# Fitting a minibinder to a dihydrofolate reductase

Let's begin with a phenylalanine. It sits in a loop of our target, just past a proline, a glutamate and a lysine, and offers an aromatic ring beside a run of charges. The target is dihydrofolate reductase from an unclassified Candidatus Gracilibacteria, and our binder is a helical protein of 71 residues.

Here is the target: MKITAILAMTEKRVIGRDNELAWHIPEDLMRFKNLTLGQVVIMGRNTFFSIPEKFRPLRGRRNIVLTREKIENVECFADISEMLRALKNEQRKIFVIGGASLYNQFFEKNLIDSVELTLLKKDFSGNIFVNEFRQNFEEISRQEFSDGYFISLIRKNG

And here is the starting binder: PEEEFKKANLFNANFALMMAEDPEDIEYAIRMYEKLKKRLEKELKKKKDPDTERKLKILKEAFEYFKKLHF

Backbone model:
């Protein structure tokens, strides 16, 4: 089982601002769609409810929400260990798609095998951060676009 | 559904524009876009505000991308 974090951030690791993203980049959202379609997506409760009602759960993907709450029409797990046991036979790619608390939990537990990182050129201000994680990963490629870089990272010494 | 369109913001409007697939999605995305655009334009008529101008520019750029995807 391989788990990939997919996230966008500034150089100071800002991933958001109170109740909305600090930026809106269509190319990044299209990248997200193209990478995750047909796969598994894991998210926190707040991220799930940030998706417009018509589009949640995300169609064409296995949606999993880390929450103690029961949410109609979506798989919920109260903790990461229970979730991982339910995924042991999963053959699809598995993406962690946010929010900050979930990214930080998965990084802290060393559960992330690779990162599809969007690194923004602009220093957008915000109050939602991901903790430092890049020291544990090796960059294997990058592609520049108008607003930043799409960077693929893989775990060091696995 | 009308209550959701009143709550349109850059995130959910952009999300709808980029994730739309079938004709109902496309109609929904256009309505989200139109509601937000009209609200931002009204705000600019009342008070010139750089942040509102930025949001409107971003929204219009997302809509141009949406049009390339579907038309």
């Amino acid at each position: 089982m391989k788990i990939t974090a997919i996230l966008a951030m500034t150089e100071k690791r800002v991933i958001g601002r109170d109740n909305e993203l600090a930026w809106h980049i269509p190319e990044d959202l299209m990248r997200f769609k193209n990478l995750t379609l047909g796969q598994v997506v894991i998210m926190g409760r707040n991220t799930f409810f940030s998706i417009p009602e018509k589009f949640r759960p995300l169609r064409g993907r296995r949606n999993i929400v880390l929450t103690r709450e029961k949410i109609e029409n979506v798989e919920c797990f109260a903790d990461i260990s229970e979730m991982l046991r339910a995924l042991k036979n999963e053959q699809r790619k598995i993406f962690v798609i946010g929010g900050a608390s979930l990214y930080n939990q998965f990084f802290e537990k060393n559960l992330i095998d690779s990162v599809e990182l969007t690194l923004l050129k602009k220093d957008f201000s915000g109050n939602i951060f991901v903790n430092e994680f890049r020291q544990n990963f090796e960059e294997i490629s990058r592609q520049e676009f108008s607003d930043g870089y799409f960077i693929s990272l893989i775990r060091k010494n696995g | 559904p009308e209550e959701e369109f009143k709550k349109a913001n850059l995130f959910n409007a952009n999300f709808a524009l980029m994730m739309a697939e079938d004709p109902e999605d496309i109609e929904y995305a256009i309505r989200m876009y139109e509601k937000l655009k009209k609200r931002l334009e009204k705000e600019l008529k009342k008070k010139k505000d750089p942040d509102t101008e930025r949001k409107l520019k971003i929204l219009k750029e997302a809509f141009e991308y949406f049009k390339k995807l579907h038309f």

Every structure here is computed, and so is every verdict on whether a change helps, hurts or preserves binding.

That phenylalanine is target F55. The binder's second and third helices gather around it, while the second and fourth meet target H24 and P26. We compare each mutant with the parent, meaning the best design so far.

## P1S and K67L

We start with binder P1, at the N-terminus, and K67, in helix 4. Neither has a steady contact with the target. The calculation favors the mutant, which becomes the parent.

S1 grazes target E53, L67 makes no lasting contact, and binder N14 gains a hydrogen bond to the backbone of target H24. These contacts explain little, and we can't divide the credit.

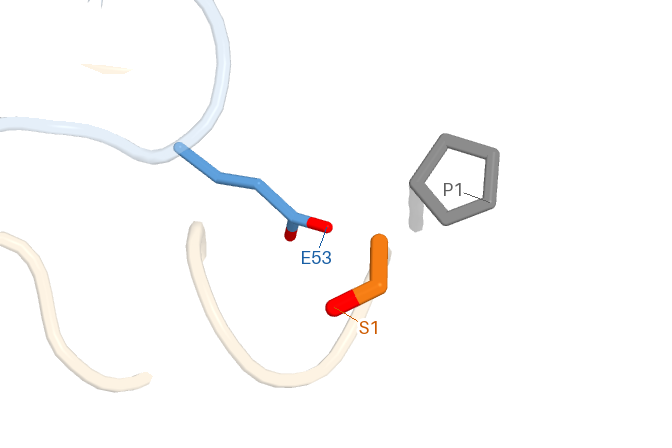
P1S beside target E53, with the old side chain gray, the new one orange and target residues blue. Only one of the repeated predictions is pictured each time, with dashes for its possible hydrogen bonds; some don't hold up in repeat predictions, and the text doesn't count them.

## N12Q and N14V

Both positions are in helix 2. Binder N12 rests against target P52, and N14 makes that bond to the H24 backbone. This mutant is a better predicted binder, so we keep both changes.

Q12 retains P52 and hydrogen-bonds to the backbone of target S50, while V14 lies against target H24 and L29. Glutamine's extra reach and valine's nonpolar surface could each help.

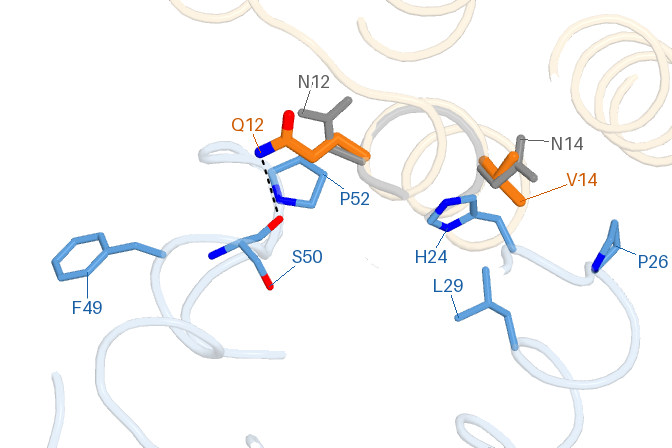
N12Q and N14V with target H24, P26, L29, F49, S50 and P52.

## D25W and D51E

Binder D25, in helix 3, touches target K54 and F55 and forms a salt bridge with R59. D51, in helix 4, only brushes target R17 and F124. Together the changes are predicted to destabilize the complex, and the parent stays.

W25 lies against the same residues but cannot form the salt bridge. New ones appear, from E51 to target R17 and from binder D22 to R59, yet apparently don't compensate. A bulky ring may suit this positive patch less than a carboxylate does.

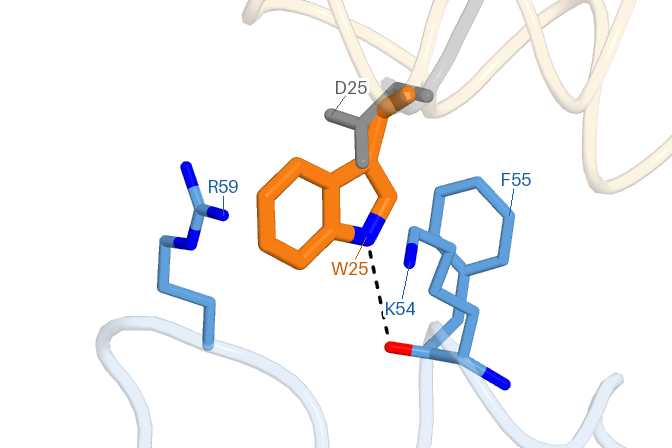
D25W with target K54, F55 and R59.

## I58D

Now a single change in helix 4, where binder I58 leans on target H24. Aspartate is predicted to stabilize the complex, and it joins the parent.

D58 hydrogen-bonds to H24. Histidine has polar nitrogens as well as a flat face, and a well-placed acceptor probably serves it better here than another hydrocarbon.

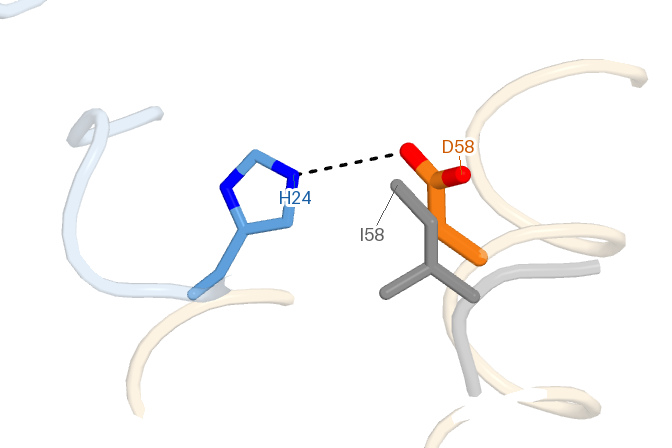
I58D with target H24.

## L10F and M18A

Back in helix 2, binder L10 touches target H24, and M18 covers target P26 and L29. The calculation strongly disfavors this pair.

F10 still meets H24. A18 touches target L29 and M30 and makes a backbone hydrogen bond to K33, but loses P26. Farther off, binder E4 lets go of target E53. Perhaps a larger residue at one spot and a smaller one at another reseat the helix.

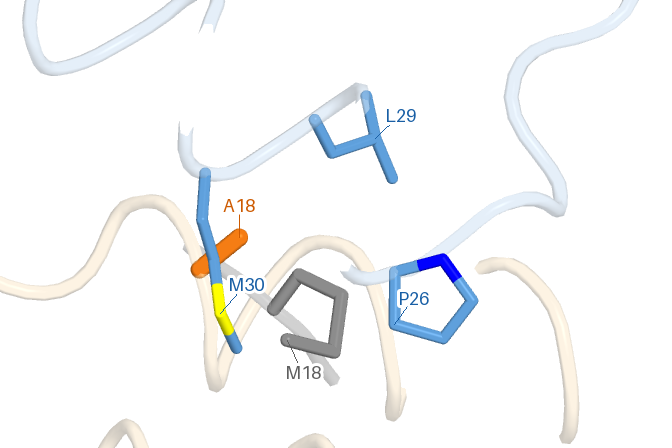
M18A with target P26, L29 and M30.

## F11Q and D58S

Binder F11, in helix 2, nestles among target L21, W23, H24 and S50, while D58 bonds to H24. The mutant is a poorer predicted binder.

Q11 hydrogen-bonds to S50 and the L21 backbone, but no longer reaches W23. S58 has no steady partner, and binder Q12 loses its bond to S50. Either the missing ring or the missing carboxylate could be responsible.

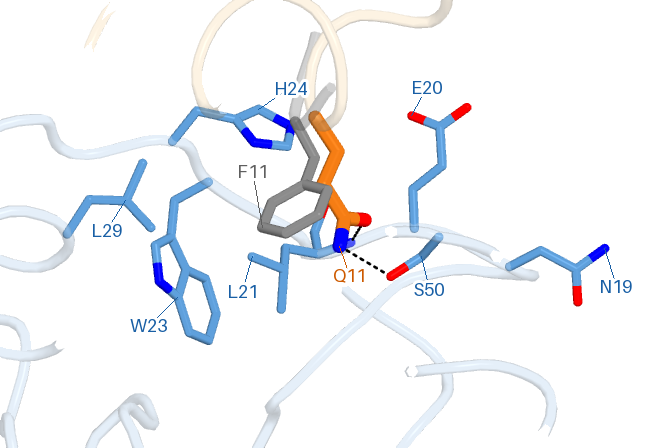
F11Q with target N19, E20, L21, W23, H24, L29 and S50.

## R54Y

Binder R54, in helix 4, sits near target K122, positive beside positive. With tyrosine, predicted binding is about the same, and we keep arginine.

Y54 removes the like-charge pairing but scarcely touches K122. That repulsion probably costs little, as is common where water can screen the charges.

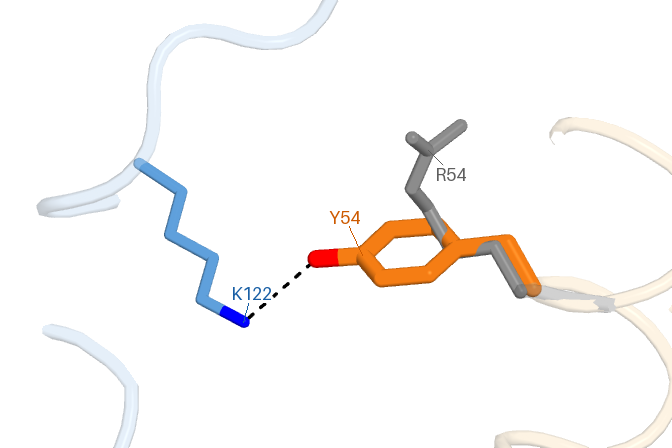
R54Y with target K122.

## F11H and E24N

We return to binder F11, against target L21, W23, H24 and S50, and also change helix 3's E24, which forms a salt bridge with target K54. This combination is disfavored by the calculation.

H11 keeps L21 and hydrogen-bonds with S50 and H24, but again the W23 contact goes. N24 only skims K54. The new hydrogen bonds seem not to repay the combined loss of nonpolar contact and a salt bridge.

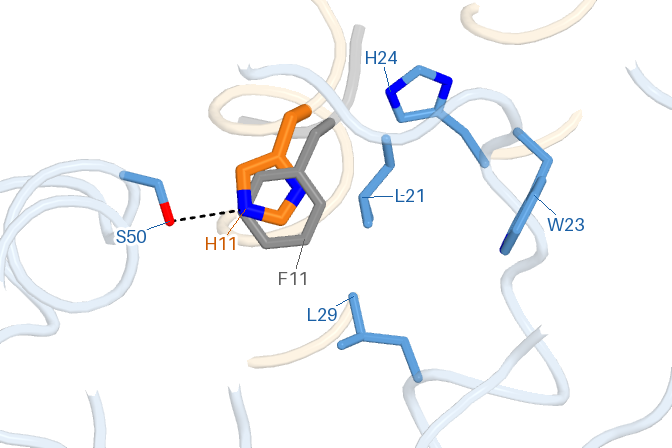
F11H with target L21, W23, H24, L29 and S50.

## V14A

In the current parent, binder V14 touches target H24 and P26. Trimming it to alanine leaves the predicted stability essentially unchanged, so valine stays.

A14 keeps H24 and gives up P26. Valine's extra methyl groups therefore seem to contribute little.

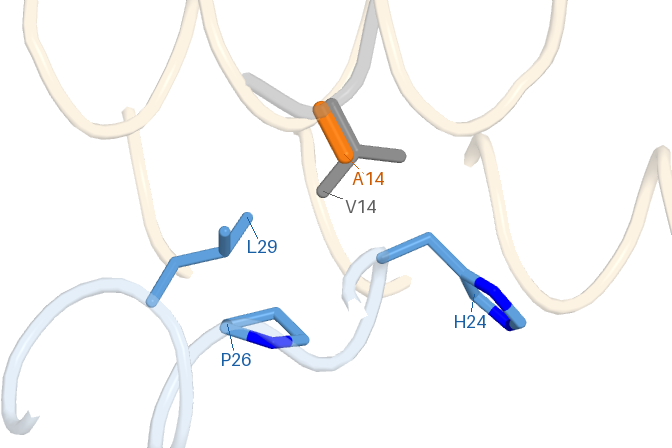
V14A with target H24, P26 and L29.

## V14L and F15Y

Next we enlarge V14, beside target H24 and P26, along with binder F15, which sits among target L29, I51, P52, F55 and L58. The result is a poorer predicted binder.

L14 touches only H24, and Y15 loses L29 and I51. A hydroxyl may be awkward in such a hydrophobic pocket, though leucine's bulk could also be to blame.

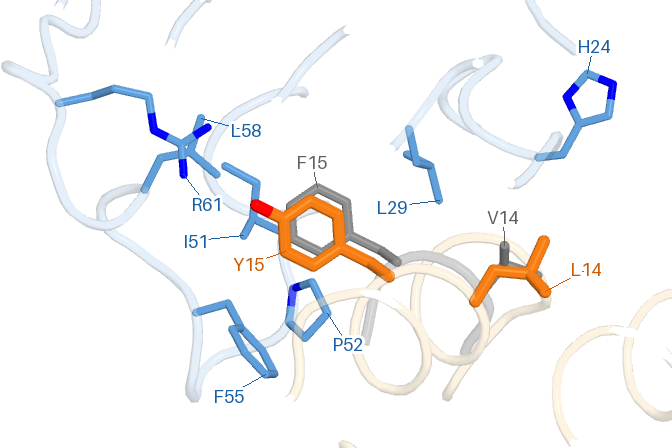
V14L and F15Y with target H24, L29, I51, P52, F55, L58 and R61.

## E4F and Y28F

Binder E4, in helix 1, lies against target E53 and hydrogen-bonds to its backbone, despite their like charges. Y28, in helix 3, bonds to that backbone too, and covers target P52, K54 and F55. The calculation disfavors the two phenylalanines.

F4 touches P52 and E53, and F28 keeps tyrosine's ring contacts. Neither side chain can hydrogen-bond to E53, which plausibly explains the loss.

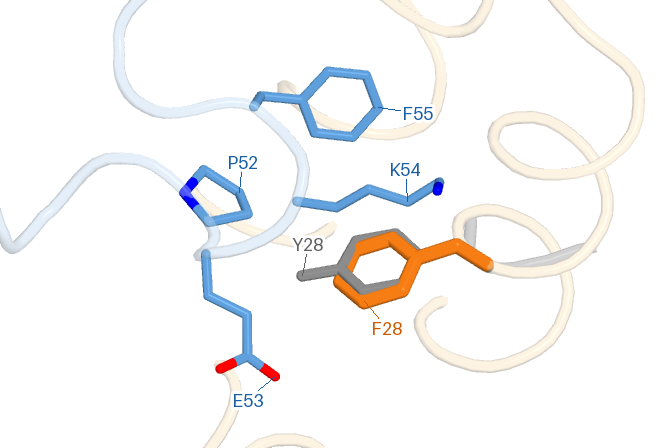
Y28F with target P52, E53, K54 and F55.

## N9A

Binder N9, in the loop before helix 2, hydrogen-bonds to the backbone of target N19. Alanine here is predicted to destabilize the complex severely.

A9 makes no steady contact, and binder E4 also loses target E53. Since this is a lone change, we can pin the effect on position 9. Asparagine may both anchor the loop and help position the neighboring helices.

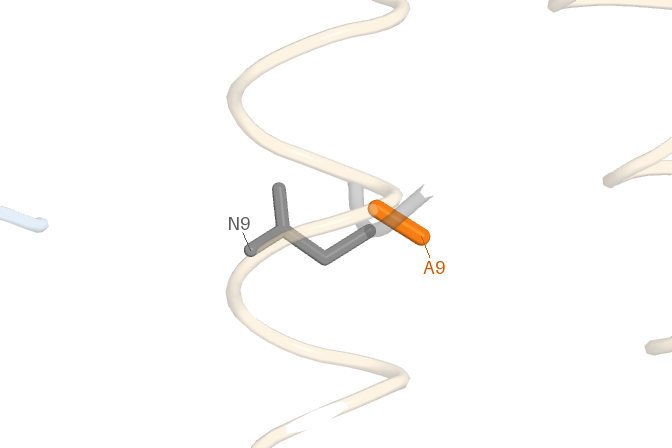
N9A, with the parent laid onto the mutant's pose and no target residue near enough to draw.

## Y65K

Binder Y65, late in helix 4, rests on target P26. The calculation is largely indifferent to lysine, and tyrosine remains.

K65 rests on P26 too. Its methylene chain presumably supplies enough nonpolar surface without a ring.

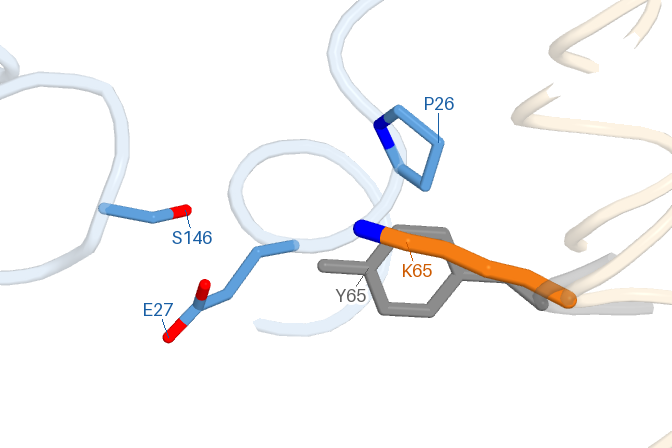
Y65K with target P26, E27 and S146.

## E4Q and Q12E

Here an acid and an amide trade places. Binder E4 bonds to the backbone of target E53, while Q12 bonds to that of target S50 and touches P52. This mutant is a much poorer predicted binder.

Q4 hardly reaches E53, and E12 keeps P52 but loses the bond. A charged glutamate cannot donate to a backbone carbonyl as glutamine can, which may be part of the cost.

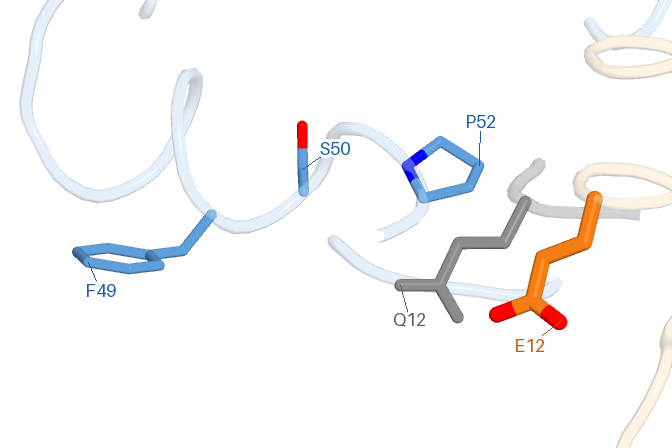
Q12E with target F49, S50 and P52.

## E4Y and F11L

Again we change binder E4, the partner of target E53, now with F11, which touches target L21, W23, H24 and S50. The predicted complex is greatly destabilized.

Y4 touches target P52 and still bonds to the E53 backbone, but binder Y28 no longer does. L11 loses W23 and S50. Hydrophobicity alone may not suffice at position 11, although we can't separate it from position 4.

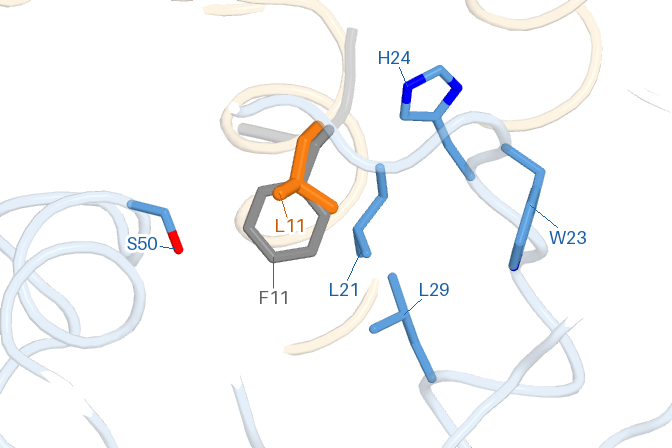
F11L with target L21, W23, H24, L29 and S50.

## M19F and Y28I

Binder M19, in helix 2, spans target L29, K33 and F55. Y28 covers target P52, K54 and F55 and bonds to the E53 backbone. These changes are disfavored by the calculation.

F19 trades L29 for target F32, and I28 keeps only K54. Uncovering the loop is a likely cost, and a rigid ring may also fit less well than flexible methionine.

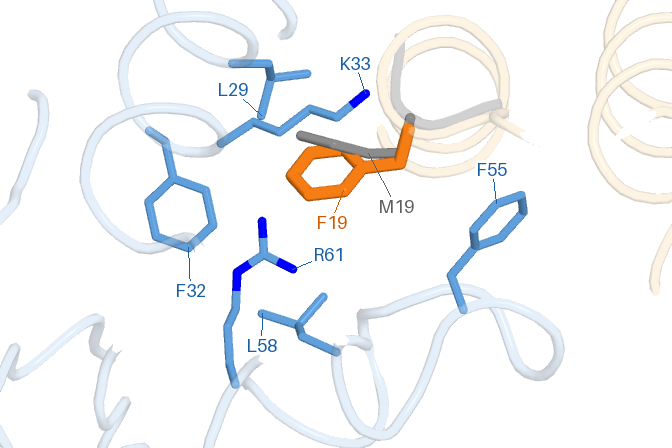
M19F with target L29, F32, K33, F55, L58 and R61.

## E21I

Binder E21, in the loop between helices 2 and 3, forms a salt bridge with target K33. Isoleucine makes a far poorer predicted binder.

I21 just brushes K33. Binder F15 also loses target L29, and Y28 its bond to target E53, suggesting that the salt bridge helps seat the wider interface.

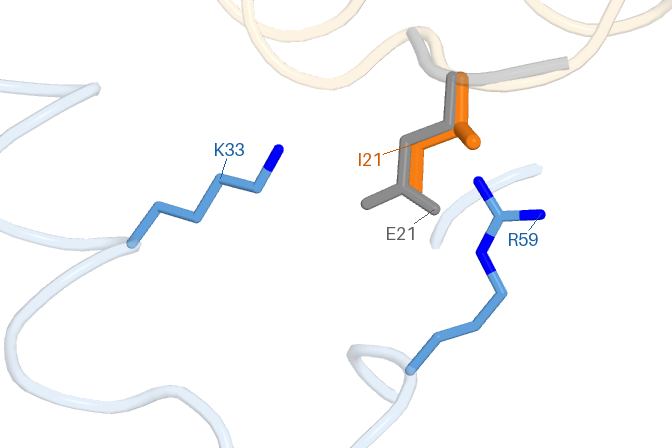
E21I with target K33 and R59.

## What this target wants

The best design carries P1S, N12Q, N14V, I58D and K67L. It is a far better predicted binder than the start, and its interface is modelled with confidence.

Here is its sequence: SEEEFKKANLFQAVFALMMAEDPEDIEYAIRMYEKLKKRLEKELKKKKDPDTERKLKDLKEAFEYFLKLHF

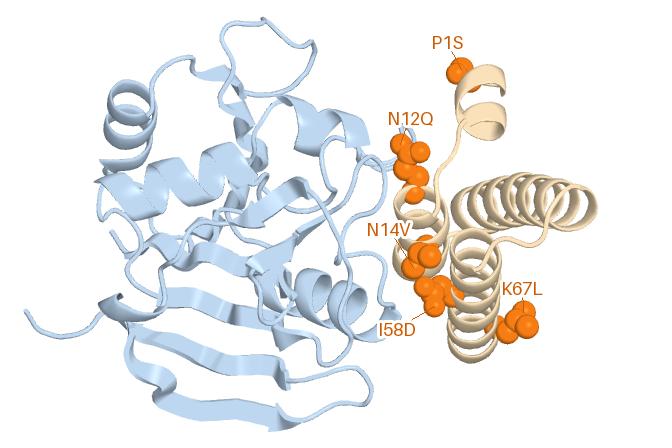
The final complex, target pale blue and binder pale orange, with side chains that differ from the start as orange spheres.

The predictions favor a nonpolar face on the binder's helix 2: F11 against target L21 and W23, F15 in the pocket beside target F55, and M18 and M19 over target L29. Binder Y28 adds a ring and a hydroxyl along the target loop from P52 to F55. Because these positions changed only in pairs, their individual importance is inferred.

Around that core, the predictions favor specific polar partners. The clearest cases are binder N9 for the backbone of target N19, E21 for target K33, and D58 for target H24. Paired changes also support binder Q12 for target S50, E4 for target E53, and the acids E24 and D25 for target K54 and R59.

There is some freedom at binder positions 14, 54 and 65, where alanine, tyrosine and lysine respectively make little predicted difference. What the predictions warn against is removing the polar anchors, shrinking the core side chains or making them more polar, and assuming that a new hydrogen bond will pay for a lost ring.